Designing a minibinder against a RidA family protein

A tyrosine, with its broad aromatic ring and polar tip, sits on a helix of the RidA family protein from Pseudoalteromonas prydzensis. That helix and a neighboring beta strand form the site for a 69-residue minibinder. Every structure and outcome described here comes from computational prediction, not from measurement.

Target sequence: MSGITSEETTFEKQIDDIYSTIKKILADYNVGTDAIVKEVIFTTDIEKLKAFIPTRKAHFSDKYPSSSWVEVKRLWSKSHLLEVEVVVVLP

Starting binder: FEIVLRVTPDTITLRERLPDGESEDEVEFEVPRDRFREVLREFRERMRERPMTPEEWHEVWREIAEEFL

The two are predicted to dock like this:
């Protein structure tokens, strides 16, 4: 049995799923995460987002976009713990 | 040109701005997450078959969005 809660696992899983999806889309445009110029993260729990900074950082190289983190009361679906919006500049 | 991606646990929204700079036409579609890999594979195959104009890009995105929405 895992030593972590299911809520923590779900938050980390959503982070990994979201950033993996972003990276796959960027690869179709032949760019990496260093093409991201702006990021906004909407979350229902900013303290958990802070706790999983290493999980997010693993998806980037040593270059990070300007990022704004906004805590909201709720997102479109109650199961959504975070949503990520990025602006990407392409050649 | 720019793209704006909004990724939620359930969906992906993609908007793009045409590279000519005169148009603010944005192609926006929403893809359920369980269909994402099929959408991505179809898009990549169409892109690799031949170069596309910006107008052709918008049509491909629209066709894919209609198939999955």
């Amino acid at each position: 049995m895992s030593g972590i809660t299911s809520e923590e696992t779900t938050f980390e899983k959503q982070i990994d799923d979201i950033y993996s999806t972003i990276k796959k889309i960027l690869a179709d445009y032949n760019v990496g995460t260093d093409a991201i110029v702006k990021e906004v993260i909407f979350t229902t729990d900013i303290e958990k987002l802070k706790a999983f900074i290493p999980t997010r950082k693993a998806h980037f190289s040593d270059k990070y976009p300007s990022s704004s983190w906004v805590e909201v009361k709720r997102l479109w679906s109650k199961s959504h713990l975070l949503e990520v919006e990025v602006v990407v500049v392409l050649p | 040109f720019e793209i704006v991606l909004r990724v939620t646990p359930d969906t992906i929204t993609l908007r793009e701005r045409l590279p000519d700079g005169e148009s603010e036409d944005e192609v926006e579609f929403e893809v359920p997450r369980d269909r994402f890999r099929e959408v991505l594979r179809e898009f990549r195959e169409r892109m690799r078959e031949r170069p596309m104009t910006p107008e052709e890009w918008h049509e491909v995105w629209r066709e894919i969005a209609e198939e999955f929405l």

The binder's first strand pairs with the target's strand through backbone hydrogen bonds to V84, V86, V88 and L90. Its second strand and helices meet the target helix carrying T21, I25, D28 and the tyrosine, Y29. Each candidate makes one substitution in the working design, the best binder so far, and is compared with it.

What happens with R44F, in the binder's first helix? The arginine lies against target D28 and forms a salt bridge with it. The candidate ranks about the same and is not kept. Phenylalanine touches target D28 and Y29, while binder E16 loses its hydrogen bond to Y29, so new packing may just offset the lost polar contacts.

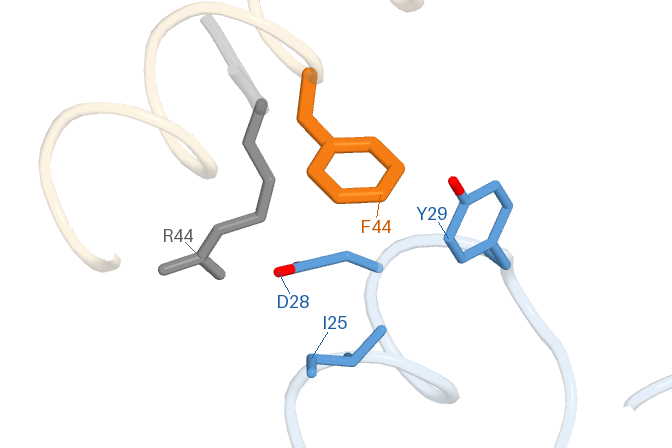
R44F beside target I25, D28 and Y29, with the old side chain in gray, the new one in orange and target residues in blue. The close-ups each come from a single predicted structure, whose polar contacts are dashed; a bond that most other predictions lack is treated as absent in the text.

How does E16L fare on the binder's second strand, where the glutamate hydrogen bonds to target Y29? It ranks higher and becomes the working design. Leucine has no steady target contact, but binder R15 gains a salt bridge to target E85. The benefit may be indirect, or may come from removing a charge near a hydrophobic surface.

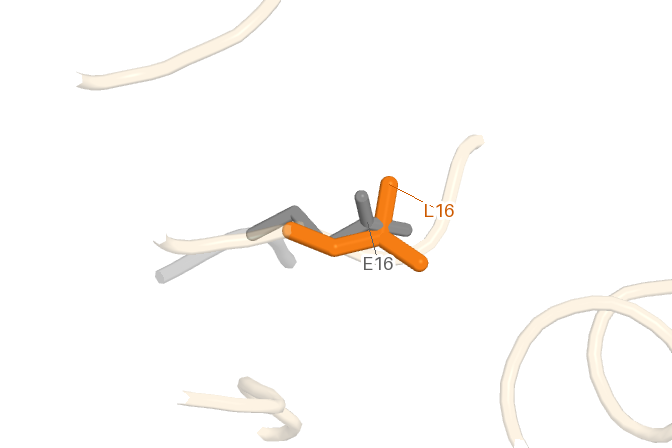
E16L, with the old binder laid onto the new pose and no target residue close enough to draw.

What about P9E, in the loop after the binder's first strand? The proline rests against target Q14 and H80. This candidate underperforms in silico. Glutamate keeps those contacts and adds a hydrogen bond to target S79, which perhaps fails to repay the cost of placing a charge here.

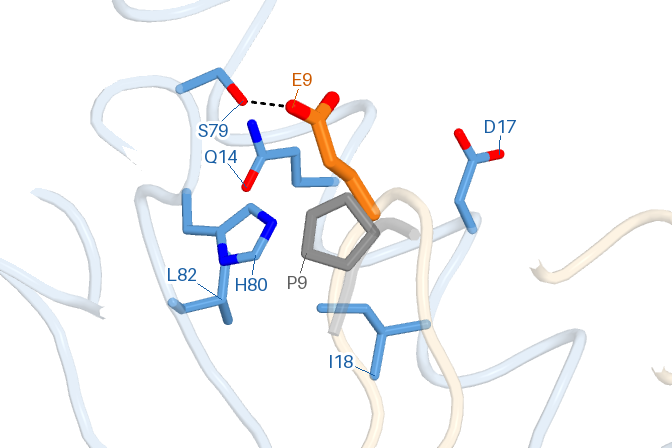
P9E among target Q14, D17, I18, S79, H80 and L82.

What does L5Y do in the middle of the binder's first strand? The leucine fits against target I25 and V86, and its backbone pairs with V86. The candidate ranks far lower. No reliable bound arrangement emerges, possibly because tyrosine is too large and polar for the space between the target's helix and strand.

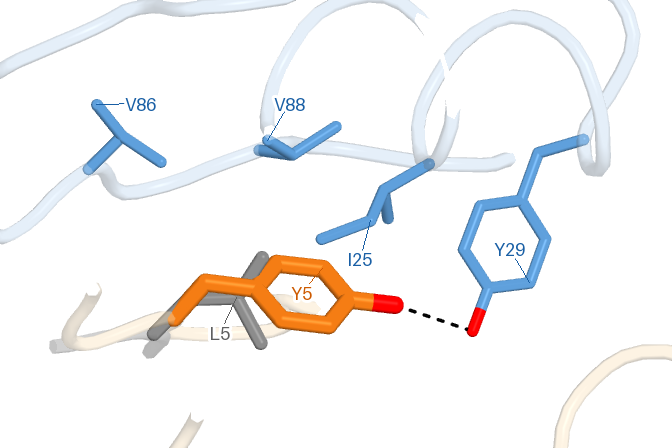
L5Y with target I25, Y29, V86 and V88.

And L5P, replacing that same leucine against target I25 and V86? It also ranks far lower, and the binder cannot be placed with confidence. Proline lacks the backbone amide hydrogen used in strand pairing, so it probably disrupts the sheet as well as giving up leucine's fit.

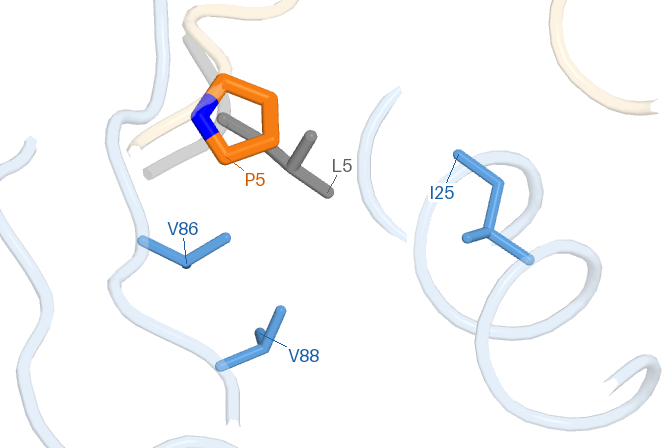
L5P laid onto the earlier design's pose, with target I25, V86 and V88.

How does R44V compare? In the working design, this binder arginine now leans on target Y29 and hydrogen bonds to the backbone of target P91. The substitution outperforms it in silico and is carried forward with E16L. Valine keeps only the Y29 contact, suggesting that a compact hydrophobic group suits the ring better than a long, flexible, charged one.

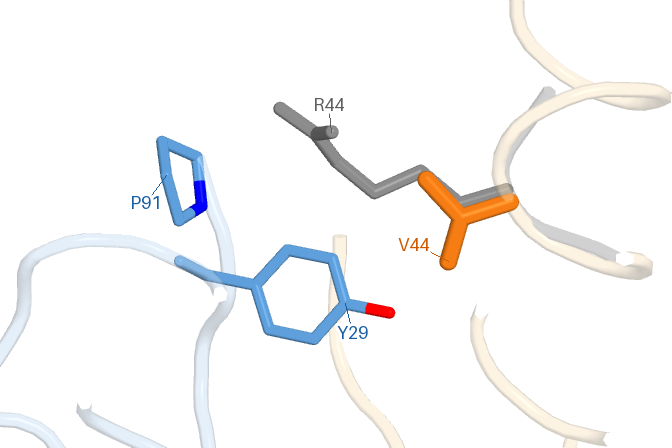
R44V beside target Y29 and P91.

What follows from F1M, at the tip of the binder's first strand? Phenylalanine touches target L90 and shares a backbone hydrogen bond with it. The candidate ranks higher, so F1M joins the working design. Methionine retains the backbone bond without the packing, and the contacts do not explain the gain.

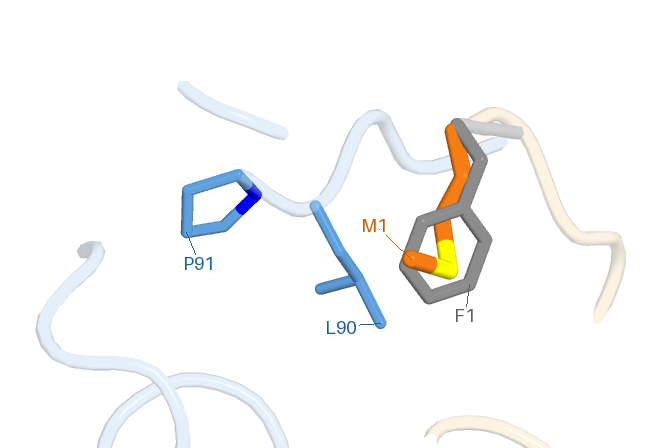
F1M next to target L90 and P91.

What comes of E22G, at a binder loop position with no lasting target contact? It ranks lower. Glycine makes no steady contact either, so the cost may lie in a floppier loop or the loss of a surface charge.

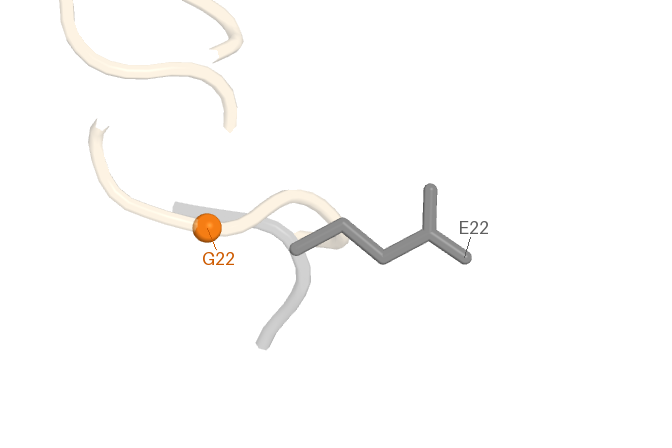
E22G, with the old binder laid onto the new pose and no target residue within drawing range.

How does P9I fare, replacing the binder proline beside target Q14 and H80? The ranking is essentially unchanged, and proline stays. Isoleucine touches the same residues, while binder R6 trades contact with target F42 for a salt bridge to E85. Taken with P9E, this suggests that nonpolar character matters more here than proline's ring.

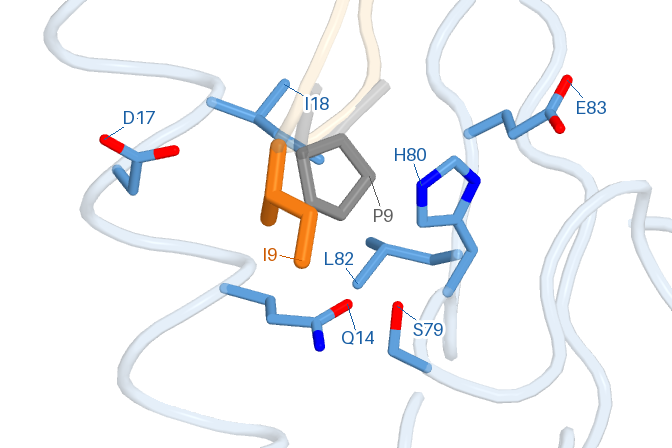
P9I with nearby target residues including Q14, I18, H80 and L82.

What is the effect of E56G, in the binder's second helix, where the glutamate has no steady partner on the target? It underperforms heavily in silico. Glycine has no partner either, though binder V7 picks up target T21. Because glycine tends to destabilize helices, the likely cost is to the binder's own fold.

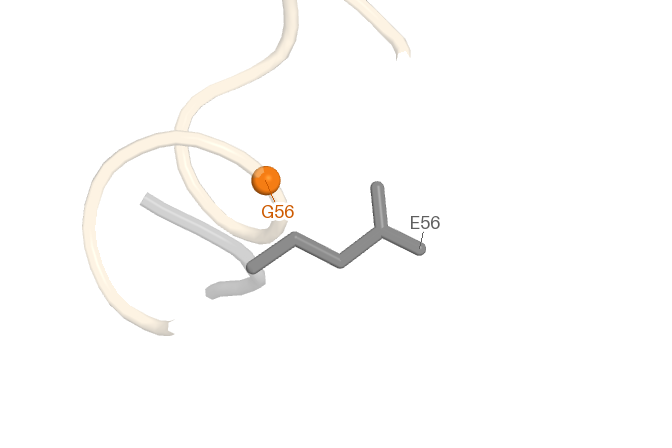
E56G, with the old binder laid onto the new pose and no target residue near enough to show.

And W57R, next along that helix? The tryptophan touches target Y29 in the starting design but no longer does so consistently. This candidate ranks far lower. Arginine gains no target contact, so the interface offers no explanation, but the tryptophan may help hold the binder's core together.

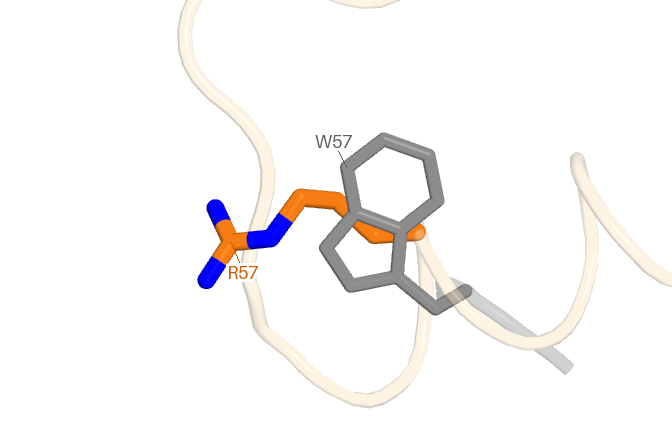
W57R, with no target residue close enough to draw.

What does R37A do in the binder's first helix, where the arginine forms a salt bridge with target D28? It ranks lower. Alanine only grazes D28, and the missing charge pair is the probable cause.

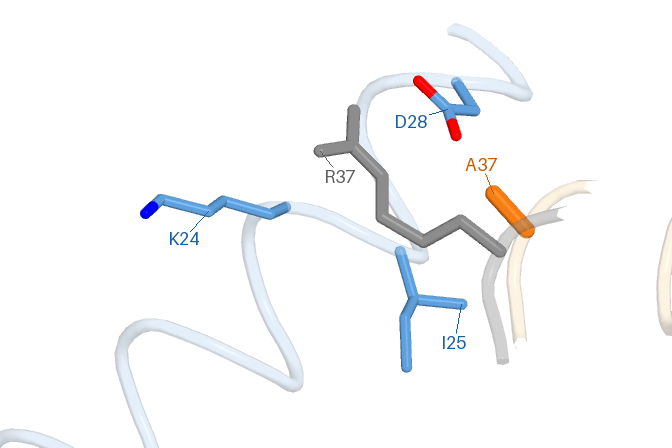
R37A facing target K24, I25 and D28.

Where does L14Q land? This leucine on the binder's second strand has no regular contact with the target. The candidate underperforms in silico. The glutamine hydrogen bonds to target Y29 and packing shifts along the binder's first strand, but binder R15 loses its salt bridge to target E85, and binder R48 its hydrogen bond to the target's P91 backbone. Those losses may outweigh the new bond.

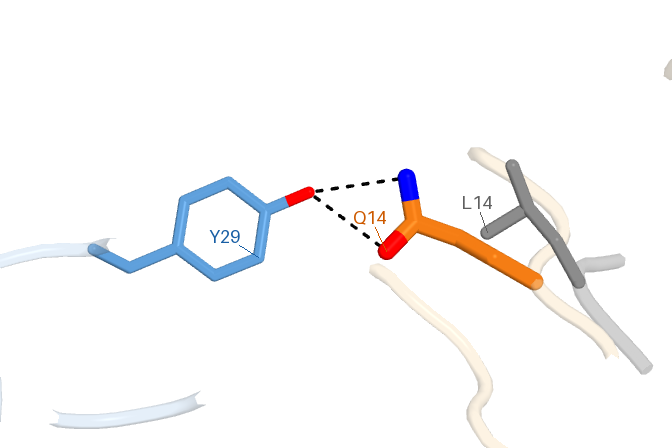
L14Q beside target Y29.

What about R33P, in the loop before the binder's first helix? The arginine makes a salt bridge with target D17, and both touches and hydrogen bonds to target T21. The result ranks far lower. Proline still touches T21, and some packing appears elsewhere, but this apparently cannot replace the polar interactions. Proline may also constrain the loop.

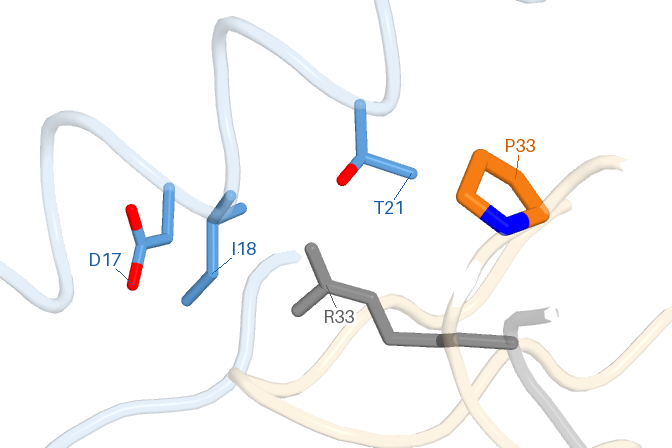
R33P with target D17, I18 and T21.

How does I12F perform on the binder's second strand, where isoleucine only brushes target T21 and I25? It underperforms by a wide margin in silico. Phenylalanine presses against I25, and binder V7 and F36 gain contact with T21. More contact need not mean a better fit, and the ring may crowd its neighbors.

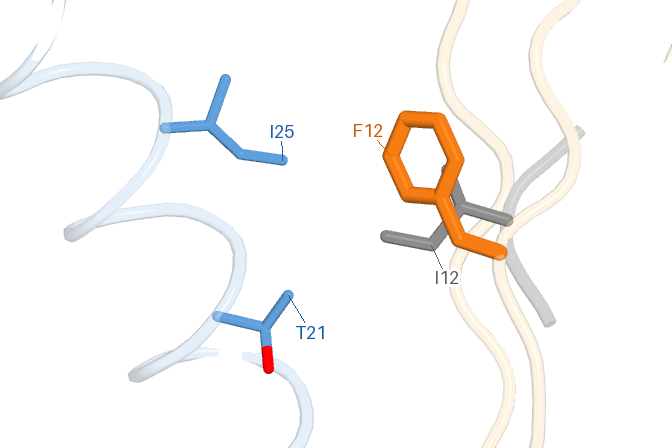
I12F against target T21 and I25.

What happens with V44F, replacing the binder valine that rests on target Y29? The candidate ranks lower. Phenylalanine reaches target Y29 and L90, but binder R48 loses its bond to the target's P91 backbone, and binder T8 its contact with target H80. As with arginine here, a larger side chain seems to fit less well than valine.

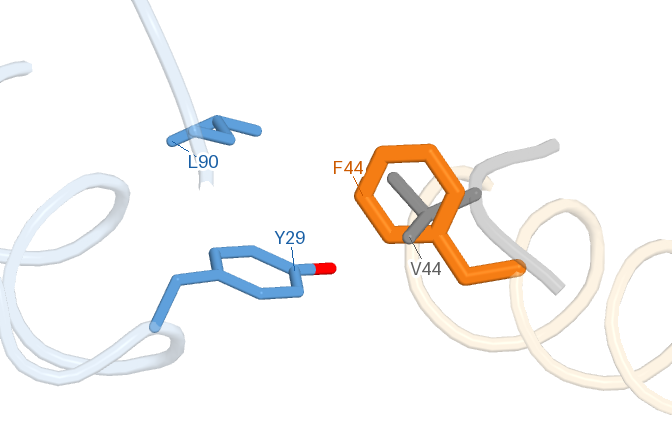
V44F near target Y29 and L90.

How does I12H compare, given the binder isoleucine's light touch on target T21 and I25? It ranks far lower. Histidine and binder V7 settle against T21, while binder R33 stops packing there. Both rings tried at position 12 fare poorly, suggesting a need for a beta-branched aliphatic side chain, a type that also favors strands.

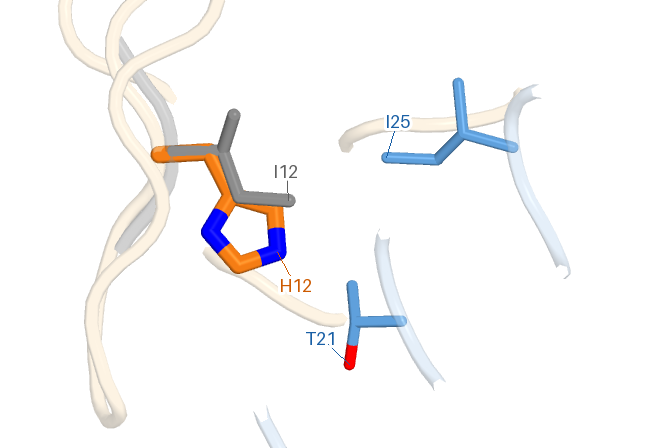
I12H alongside target T21 and I25.

What does T8N change, in the binder loop where threonine meets target H80 and E83? It ranks about level and is not adopted. Asparagine keeps the same partners, while binder R6 gains packing with target E83 and loses it with F42. Either small polar residue appears to serve.

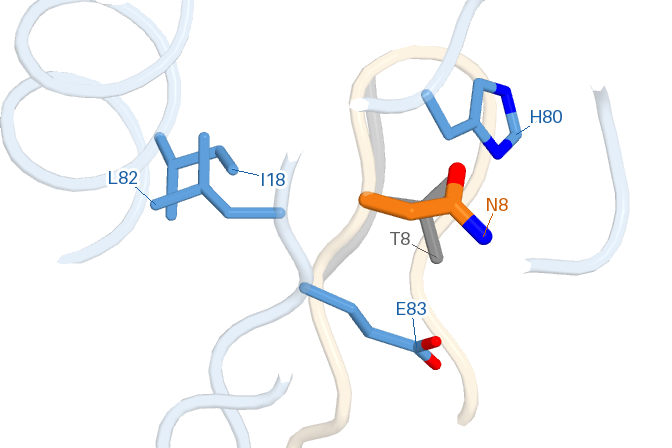
T8N among target I18, H80, L82 and E83.

The best design overall combines F1M, E16L and R44V. It ranks far higher than the starting binder, and its interface is predicted with confidence.

Final binder: MEIVLRVTPDTITLRLRLPDGESEDEVEFEVPRDRFREVLREFVERMRERPMTPEEWHEVWREIAEEFL

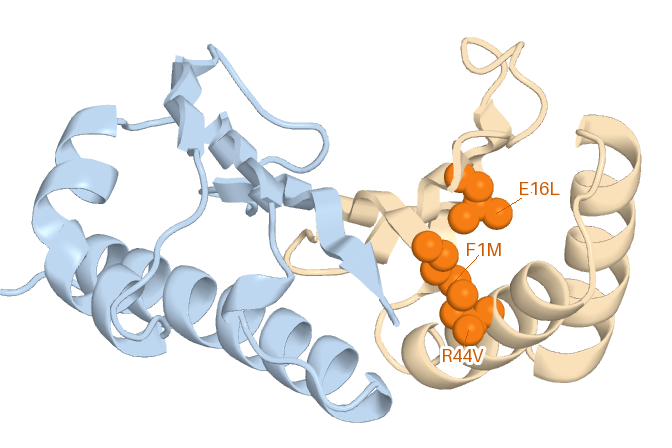
The final complex, with the target in pale blue, the binder in pale orange and the side chains that differ from the start as orange spheres.

The predictions favor a binder whose positions 1, 3, 5 and 7 pair through the backbone with target L90, V88, V86 and V84. Aliphatic side chains line that strand, with binder L5 against target I25 and V86, and binder V7 against target I18 and I22. Methionine is preferred to phenylalanine at position 1. Near target H80, the binder's loop accepts a small polar residue at 8 and a nonpolar one at 9.

Along the target helix, the predictions favor arginines at binder positions 33 and 37 to meet target D17 and D28. Target Y29 is best met by a compact hydrophobic residue at binder position 44, and leucines at 14 and 16 outrank polar residues that hydrogen bond to it. The changes to avoid in the binder are tyrosine or proline at 5, glutamate at 9 and rings at 12, along with glycine at 22 or 56 and arginine at 57, which lower the ranking even without steady contact with the target.